# A nanobody against an archaeal DUF86 domain-containing protein

A tyrosine at the junction of a short loop and a helix is the landmark of this site on the target, a DUF86 domain-containing protein from Archaea. All structures and effects on binding described here come from computation, not experiment.

Target sequence: MNLKDLIREVIERGIYYEGAIILKSLAEKLHDIEKGEGDCGIIEAFEIGLLLGSLRNHLFYDEYIKLENLVLDSIEKCLLRKK

Starting nanobody: EVQLQASGGGLVQAGGSLRLSCAASGRTDSVFLVAWFRQAPGKEREFVTAIILIFGSSSYTDSVKGRFTISRDNAKNTVYLEMNSLKPEDTAVYYCATRTGKRIRFTSKPEDYDYWGQGTQVTVSS

Here is the predicted structure of the unmutated complex.
């Protein structure tokens, strides 16, 4: 499952507007990393972690775990790409 | 407090194409879901397609999948409906509508939409 599929599942069951904004922000950061435009240093990883943590109250448990795995995969690929 | 203006309707032959526009004005910061509905003579208003603007995600009724495409231009606060391979049964007045509210989700129920544009007639001949 990719991030686009996860977002579709979330909006099928519904999400509170504040959670949607946070999810959009996180998705943009992951997209930037995928394109090679984003940084995956300590500051960016911390910001991503804060966004992910803020989504804990907006996602079902299984959705949150899927998102966490997507975030970890994205950061790992970025770190490998840099060195 | 949200005004919607639908346009782009007309008369086309079967197999033809049209592009409808839904322009939003007023309190557009609360517009998260825009849908197209249609109403043929003697029938109830039926859901055609919707787009969630923040994600660009779309949903379609089965009868229009592969033929219709909903899209957005956030800079113009405008949503488009590209209609291809038109059939006589697509003949209807097309309405755009938006839902305001705290929970963002797809819905196909007309009663879930708060603001409606005036309709634009689409007529597909023979």
């Amino acid at each position: 499952m990719n991030l686009k599929d996860l977002i579709r599942e979330v909006i099928e069951r519904g999400i509170y507007y504040e959670g949607a904004i946070i999810l959009k922000s996180l998705a943009e950061k992951l997209h930037d990393i995928e394109k090679g435009e984003g940084d995956c240093g300590i500051i960016e990883a911390f910001e991503i972690g804060l966004l992910l943590g803020s989504l804990r109250n907006h996602l079902f448990y299984d959705e949150y775990i899927k998102l966490e795995n997507l975030v970890l995969d994205s950061i790992e690929k970025c770190l490998l790409r840099k060195k | 407090e949200v005004q919607l203006q639908a346009s782009g309707g007309g008369l086309v032959q079967a197999g033809g194409s049209l592009r409808l526009s839904c322009a939003a004005s007023g309190r557009t910061d609360s517009v998260f879901l825009v849908a197209w509905f249609r109403q043929a003579p003697g029938k109830e208003r039926e859901f055609v397609t919707a787009i969630i603007l923040i994600f660009g995600s779309s949903s379609y009724t089965d009868s229009v999948k592969g033929r219709f495409t909903i899209s957005r231009d956030n800079a113009k606060n405008t949503v488009y409906l590209e209609m291809n391979s038109l059939k006589p049964e697509d003949t209807a007045v097309y309405y755009c509508a938006t839902r305001t509210g705290k929970r963002i989700r797809f819905t196909s129920k007309p009663e879930d939409y708060d603001y409606w544009g005036q309709g634009t007639q689409v007529t597909v001949s023979s």

Numbering is sequential along each chain, with no antibody scheme. The landmark, target Tyr17, initially touches binder Phe32 in CDR1 and Ile104 in CDR3. The CDR3 backbone hydrogen-bonds to the backbone of target Ile11, Ile15 and Tyr17, while CDR2 sets Ile52, Ile54 and Phe55 against the helices flanking the loop.

Each variant carries one or two swaps in the binder and is compared with the reference, the best design up to that point.

## The backbone contacts

Ser58Pro and Ile104Pro are assessed together, and the verdict is a large predicted loss. In the reference, the backbones of these binder residues hydrogen-bond to target Arg8 and Ile15 respectively, but the variant cannot be placed reliably on the target. Proline lacks an amide hydrogen and restricts the backbone, so either swap could disturb this bonding.

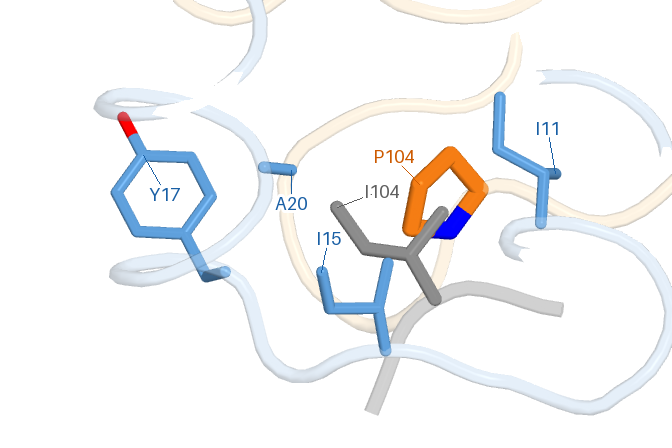
Ile104Pro, with the old side chain in gray, the new one in orange, and target Ile11, Ile15, Tyr17 and Ala20 in blue. Only one of the repeated predictions is pictured each time, with dashes for its possible hydrogen bonds; the text goes by what most predictions agree on, which may be fewer bonds.

The Ile104Phe swap badly hurts predicted binding. The isoleucine rests against target Tyr17 while its backbone pairs with target Ile15; with phenylalanine, no dependable complex emerges. Phenylalanine can make the same backbone bonds, so the ring's size or shape is the likelier problem.

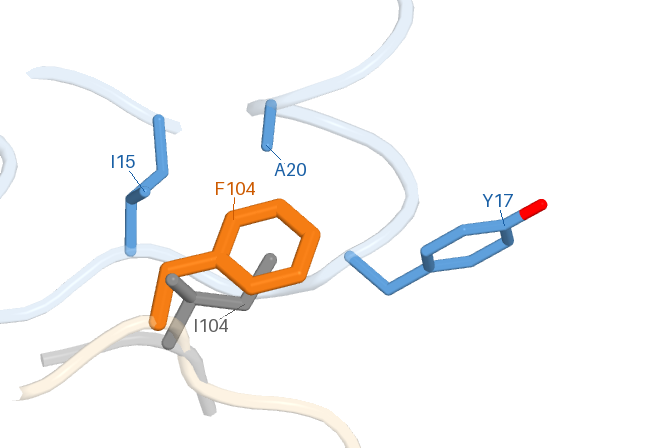
Ile104Phe beside target Ile15, Tyr17 and Ala20.

Calculations indicate that Lys102Trp strongly disfavors complex formation. The lysine pairs backbone to backbone with target Tyr17, whereas the variant's binding mode is uncertain. A bulky indole may be hard to accommodate where the two main chains come so close.

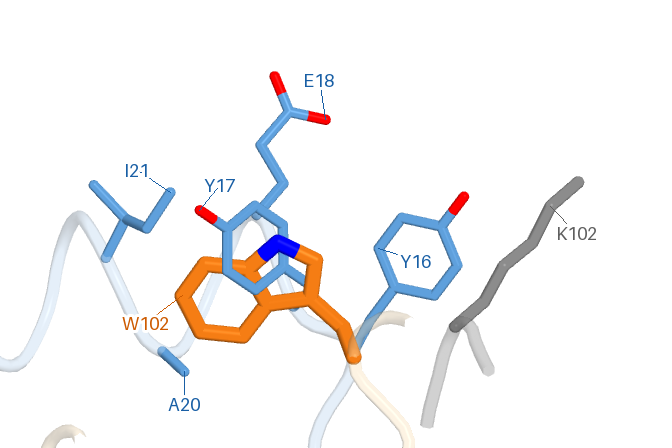
Lys102Trp, laid onto the earlier design's pose, with target Tyr16, Tyr17, Glu18, Ala20 and Ile21.

## CDR1 and target Tyr17

Under Phe32Asn, predicted affinity for the target goes up. The phenylalanine lies against target Tyr17, while the asparagine makes no lasting contact with the target, so the contacts do not explain the gain. One possibility is that a smaller, polar residue lets the neighboring loops settle more comfortably. This variant becomes the reference.

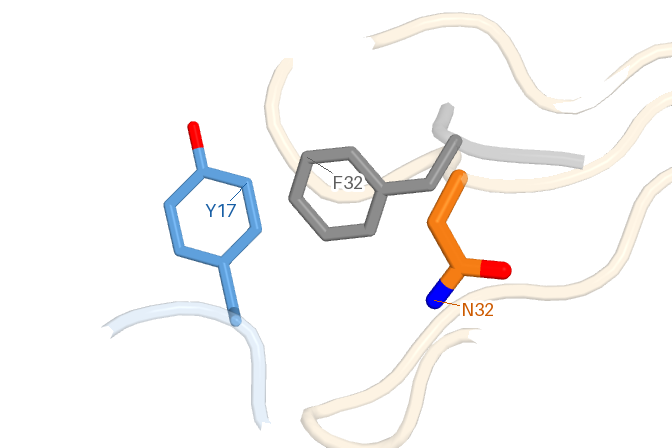
Phe32Asn next to target Tyr17.

## The target's Arg8 to Gly14 stretch

A quick look at Ser58Thr suggests no real change in predicted binding. Both residues hydrogen-bond to target Arg8 through their backbone, which plausibly leaves the added methyl group with little to do. The reference keeps its serine.

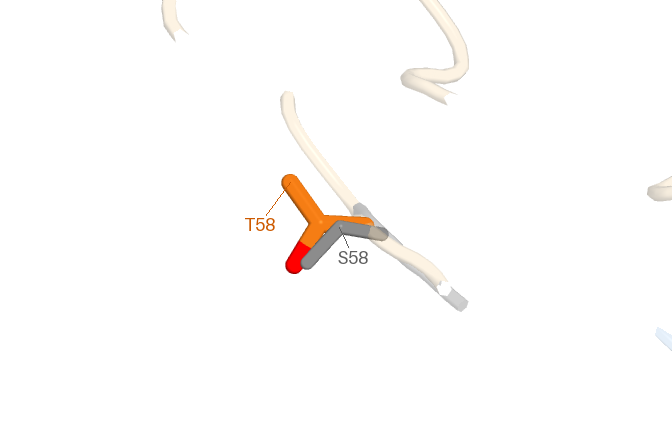
Ser58Thr, with no target residue near enough to be drawn.

For Val34Met with Arg105Gly, the computed verdict is a loss. Binder position 34 has no stable target contact either way, and glycine, like the arginine in this reference, only grazes target Ile11 and Gly14. Binder Lys102 even gains a salt bridge to target Glu18, and binder Ile104 gains packing against target Ile15. The cause is not evident from these contacts; a floppier CDR3 or altered packing within the nanobody could be responsible.

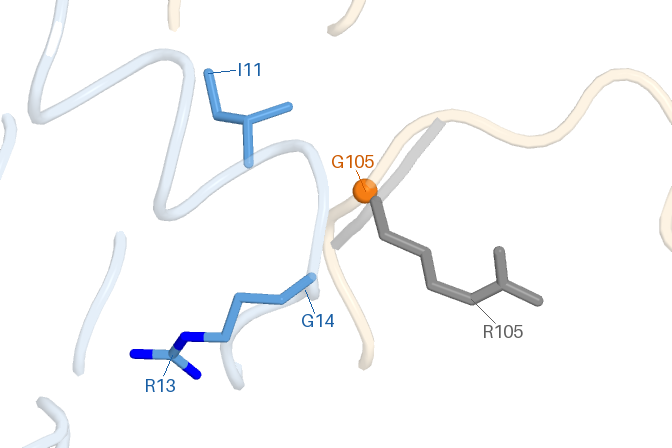
Arg105Gly near target Ile11, Arg13 and Gly14.

Combining Ser58Thr with Arg105Lys helps predicted binding. The threonine keeps the backbone bond to target Arg8, and the lysine lies along target Glu12, Arg13 and Gly14, where arginine made only glancing contact with the site. Binder Phe106 also recovers the backbone bond to target Ile11 seen in the starting design. Since Ser58Thr alone is neutral, the lysine probably drives the gain, though the two may cooperate. Both swaps enter the reference.

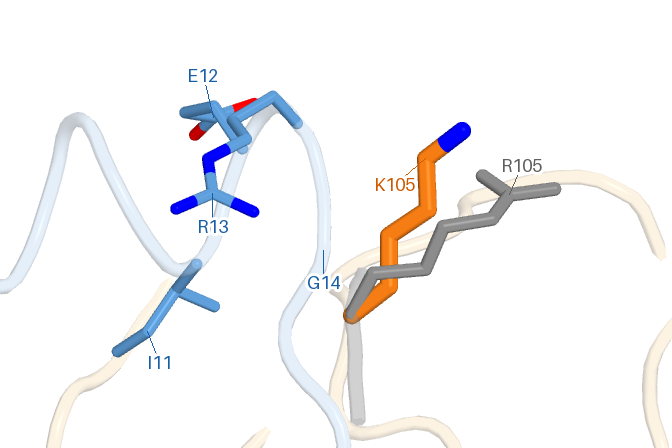
Arg105Lys with target Ile11, Glu12, Arg13 and Gly14.

## The helical face and the adjoining loop

Ile54Ser with Ser57Asp is calculated to strongly disfavor the complex. In the reference, binder Ile54 covers target Ala20, Ile21 and Lys24, and binder Ser57 brushes target Ile7 and Ile11. The variant has no trustworthy bound structure. Removing nonpolar cover and bringing a charge near two isoleucines could both be costly.

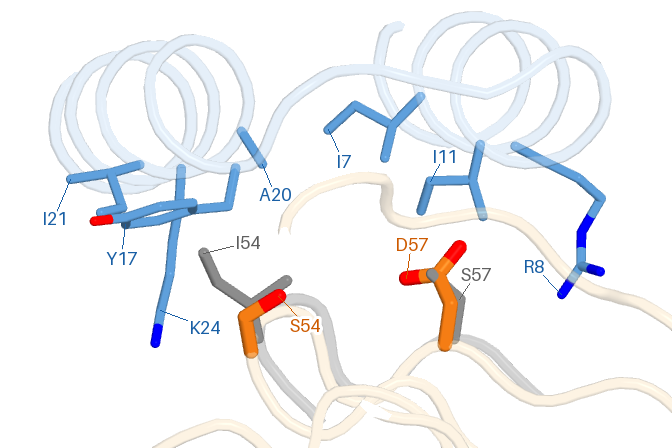
Ile54Ser and Ser57Asp with target Ile7, Arg8, Ile11, Tyr17, Ala20, Ile21 and Lys24.

Under Ile104Phe and Phe106Tyr, modelled affinity falls sharply. The original residues pack against and backbone-bond to target Ile15 and Ile11 respectively, while the variant's placement is unresolved. Ile104Phe is already very damaging alone, so this says little about tyrosine at binder position 106.

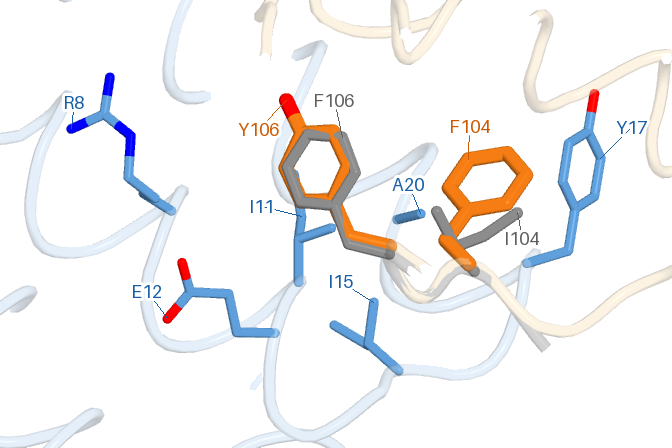
Ile104Phe and Phe106Tyr with target Arg8, Ile11, Glu12, Ile15, Tyr17 and Ala20.

A check of Ile54Tyr with Ser57Leu points to weaker predicted binding. The tyrosine still covers target Ala20, Ile21 and Lys24 and adds a backbone bond to that lysine, while the leucine meets target Ile7 and Ile11 more fully than serine does. However, binder Lys105 loses contact with target Arg13 and Gly14. Extra bulk in CDR2 may shift how the whole nanobody sits, offsetting the local additions.

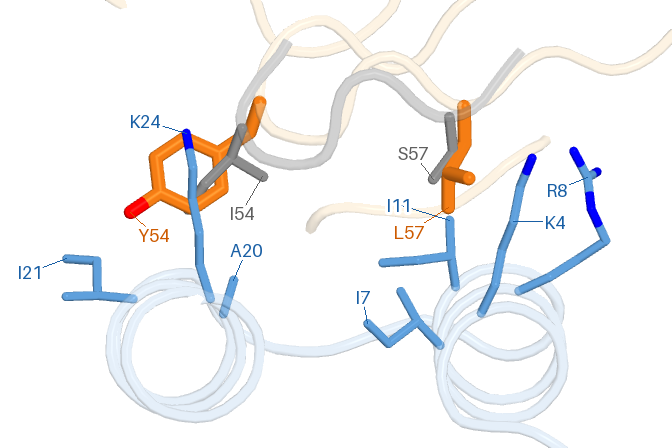
Ile54Tyr and Ser57Leu with target Lys4, Ile7, Arg8, Ile11, Ala20, Ile21 and Lys24.

Phe55Ile and Lys105Glu are assessed as a pair, and the verdict is a heavy predicted loss. Binder Phe55 spans both helices, touching target Ile7, Ile11, Ala20, Leu23 and Lys24, and binder Lys105 runs along target Glu12 to Gly14. No reliable arrangement is found for the variant. Isoleucine may lack the ring's reach, and glutamate may be repelled by target Glu12.

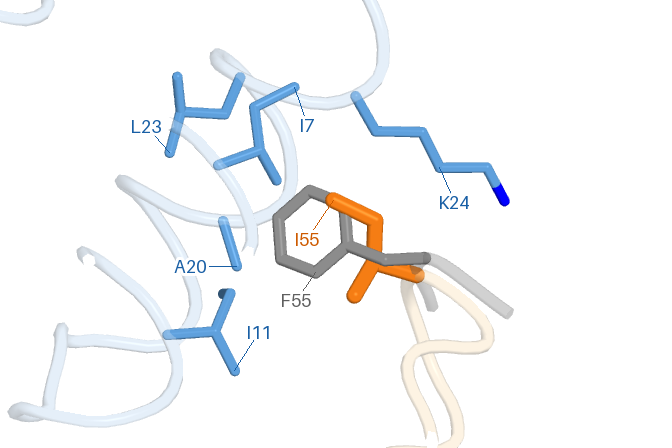
Phe55Ile among target Ile7, Ile11, Ala20, Leu23 and Lys24.

Together, Ile54Val and Arg103Asp severely hurt predicted binding. The shorter valine keeps target Ala20 and Lys24 but no longer reaches Ile21. The aspartate gives up the arginine's hydrogen bond to the backbone of target Arg13 and its contact with Gly14, and only skims target Ile15 and Tyr16. Binder Lys105 also parts from target Arg13. Both binder loops lose contacts, so neither swap can be singled out.

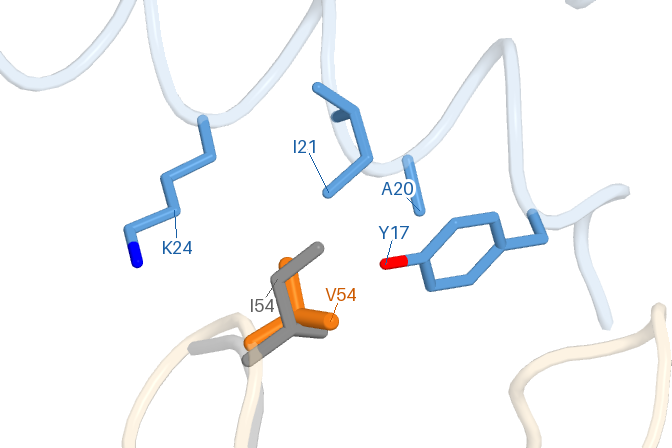
Ile54Val with target Tyr17, Ala20, Ile21 and Lys24.

Calculations show Ile104Tyr strongly disfavoring complex formation. The reference isoleucine fits against target Ile15 and Tyr17, whereas the tyrosine variant yields no convincing bound model. This echoes the phenylalanine result and suggests that the space suits a compact aliphatic side chain better than a ring.

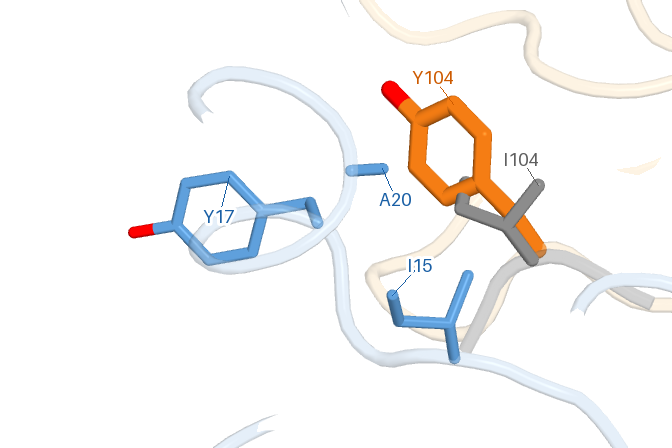
Ile104Tyr beside target Ile15, Tyr17 and Ala20.

## Loop positions outside the contact surface

Under Leu33Pro and Arg99Asp, predicted affinity rises. Neither position holds a steady target contact before or after, so the effect is probably indirect, through loop shape or overall charge. Binder Val31 now meets target Tyr17, although binder Arg103 comes near the like charge of target Arg13 and binder Lys105 leaves target Arg13 and Gly14. The two swaps share the credit, and both are carried into the reference.

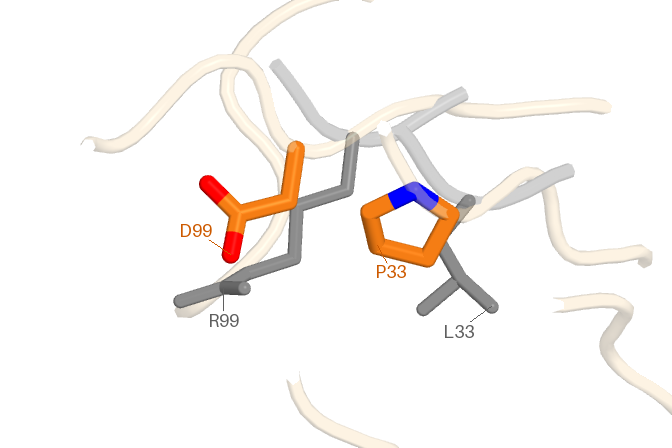
Leu33Pro and Arg99Asp, with no target residue close enough to be drawn.

## Binder Phe55, Phe106 and the surrounding contacts

A look at Arg103Ser with Phe106Ile indicates much weaker predicted binding. In this reference, binder Arg103 touches target Gly14 and hydrogen-bonds to its backbone, while binder Phe106 lies against target Arg8 and Ile11 and backbone-bonds to the latter. The variant cannot be positioned with confidence. Both replacements are smaller and may fall short of these partners.

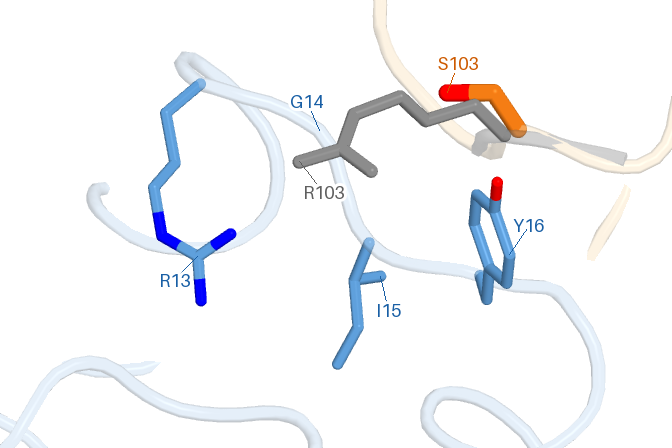
Arg103Ser with target Arg13, Gly14, Ile15 and Tyr16.

For Phe55Leu with Phe106Asp, the computed verdict is a large loss. Both original rings touch target Ile11, one from CDR2 and one from CDR3, and without them the bound geometry is undetermined. Leucine offers less surface and aspartate brings a charge to a nonpolar contact, so either could be at fault.

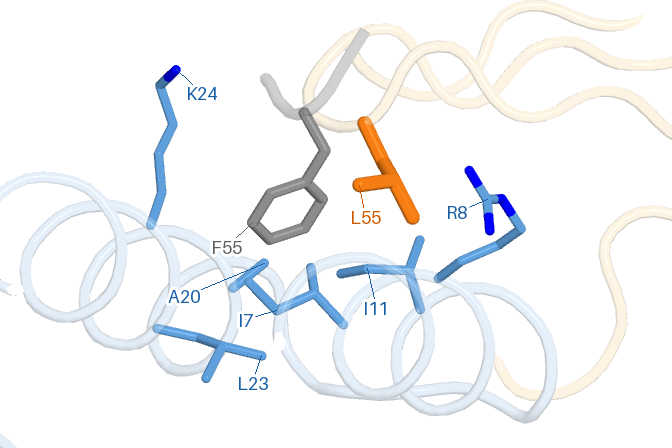
Phe55Leu with target Ile7, Arg8, Ile11, Ala20, Leu23 and Lys24.

The combination of Asp29Ser and Phe55Tyr greatly hurts predicted binding. Binder Asp29 touches and hydrogen-bonds to target Tyr17 in the reference, while binder Phe55 bridges the helices. The variant gives no dependable structure to inspect. Serine may be too short to keep the bond, and the new tyrosine's hydroxyl may be poorly suited to the largely nonpolar patch.

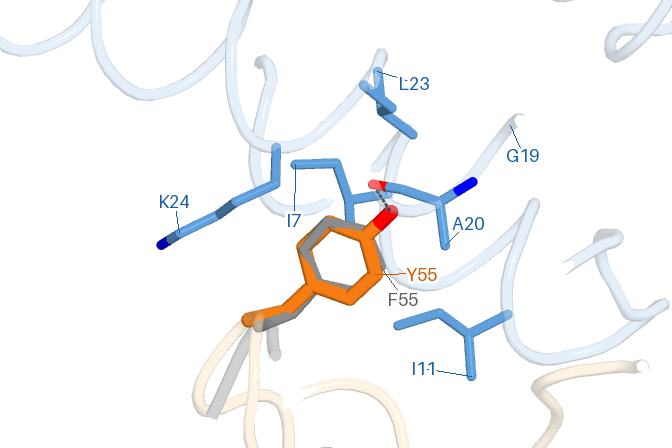
Phe55Tyr with target Ile7, Ile11, Gly19, Ala20, Leu23 and Lys24.

Ile54Leu with Phe55Tyr is calculated to disfavor the complex by a wide margin. The leucine retains the isoleucine's contacts, including a backbone bond to target Lys24. The tyrosine hydrogen-bonds to the backbone of target Ala20 but loses target Leu23. Elsewhere, binder Val31 leaves target Tyr17 and binder Lys105 regains target Gly14. The new bond may not repay the cost of burying a hydroxyl, although Phe55Tyr is not tested alone.

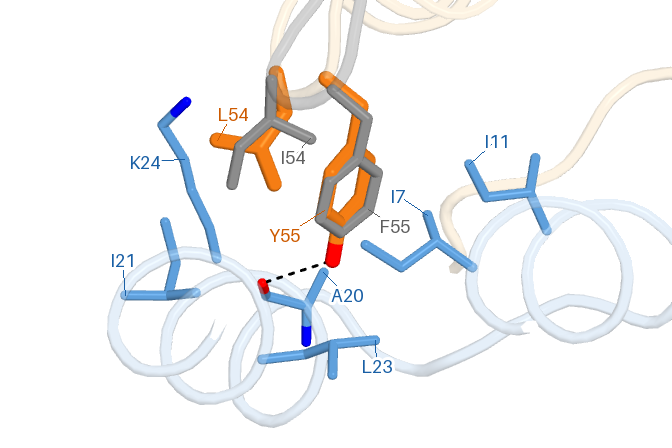
Phe55Tyr and Ile54Leu with target Ile7, Ile11, Ala20, Ile21, Leu23 and Lys24.

Under Phe55Leu and Arg103Ser, expected affinity drops steeply. The swaps remove both the ring that spans the target's helices and the side chain that bonds to target Gly14, and no clear binding mode remains. Each also appears in another poor pairing, which is consistent with both original residues mattering but does not separate their effects.

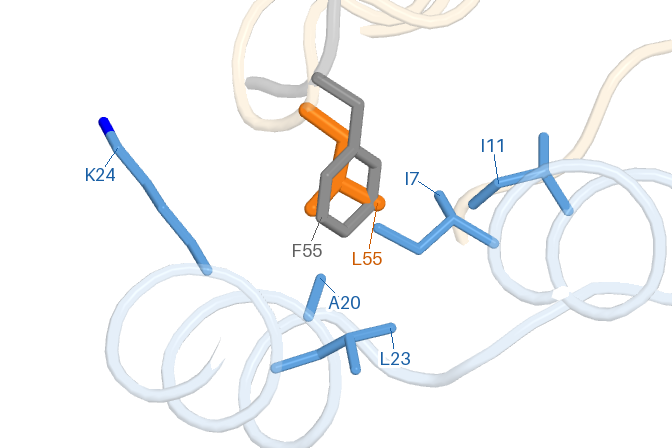
Phe55Leu among target Ile7, Ile11, Ala20, Leu23 and Lys24.

## The whole interface

The best design carries Phe32Asn, Leu33Pro, Ser58Thr, Arg99Asp and Arg105Lys. It is predicted to bind far better than the starting nanobody, and its interface is modelled with moderate confidence.

Final sequence: EVQLQASGGGLVQAGGSLRLSCAASGRTDSVNPVAWFRQAPGKEREFVTAIILIFGSTSYTDSVKGRFTISRDNAKNTVYLEMNSLKPEDTAVYYCATDTGKRIKFTSKPEDYDYWGQGTQVTVSS

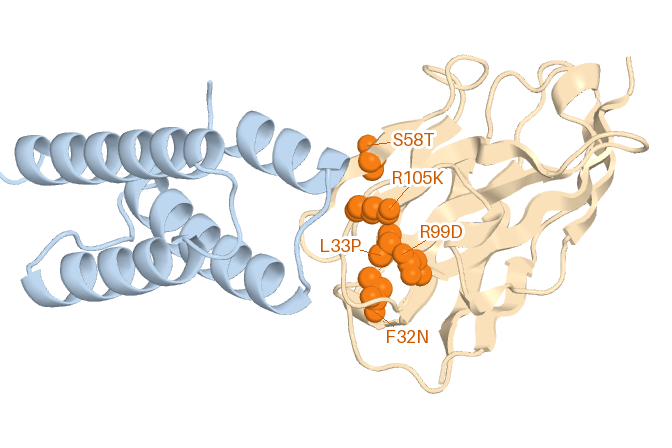
The final complex, with the target in pale blue, the binder in pale orange, and side chains that differ from the start as orange spheres.

The predictions favor a binder that pairs its CDR3 backbone with the target and covers the adjacent helices with nonpolar side chains. Binder Lys102, Ile104 and Phe106 supply the pairing, to target Tyr17, Ile15 and Ile11 respectively. The clearest lessons, drawn from single swaps, are to keep isoleucine over an aromatic ring at 104 and to avoid tryptophan at 102.

Paired swaps give less direct support for the binder's phenylalanines at 55 and 106, isoleucine at 54, a small serine at 57 and a long hydrogen-bond donor, arginine, at 103. Every variant that alters one of these fares worse, including those that add packing or a hydrogen bond. Proline in the bonded backbone and acidic side chains at 57, 103, 105 or 106 are best avoided on the same evidence.

The predicted gains come from around this core: asparagine at binder position 32, lysine at 105 alongside threonine at 58, and proline at 33 together with aspartate at 99. In the resulting model, binder Asp29 and Val31 provide the CDR1 contacts with target Tyr17. The predictions therefore favor keeping the central side chains and backbone pairing intact while adjusting the loop positions around them.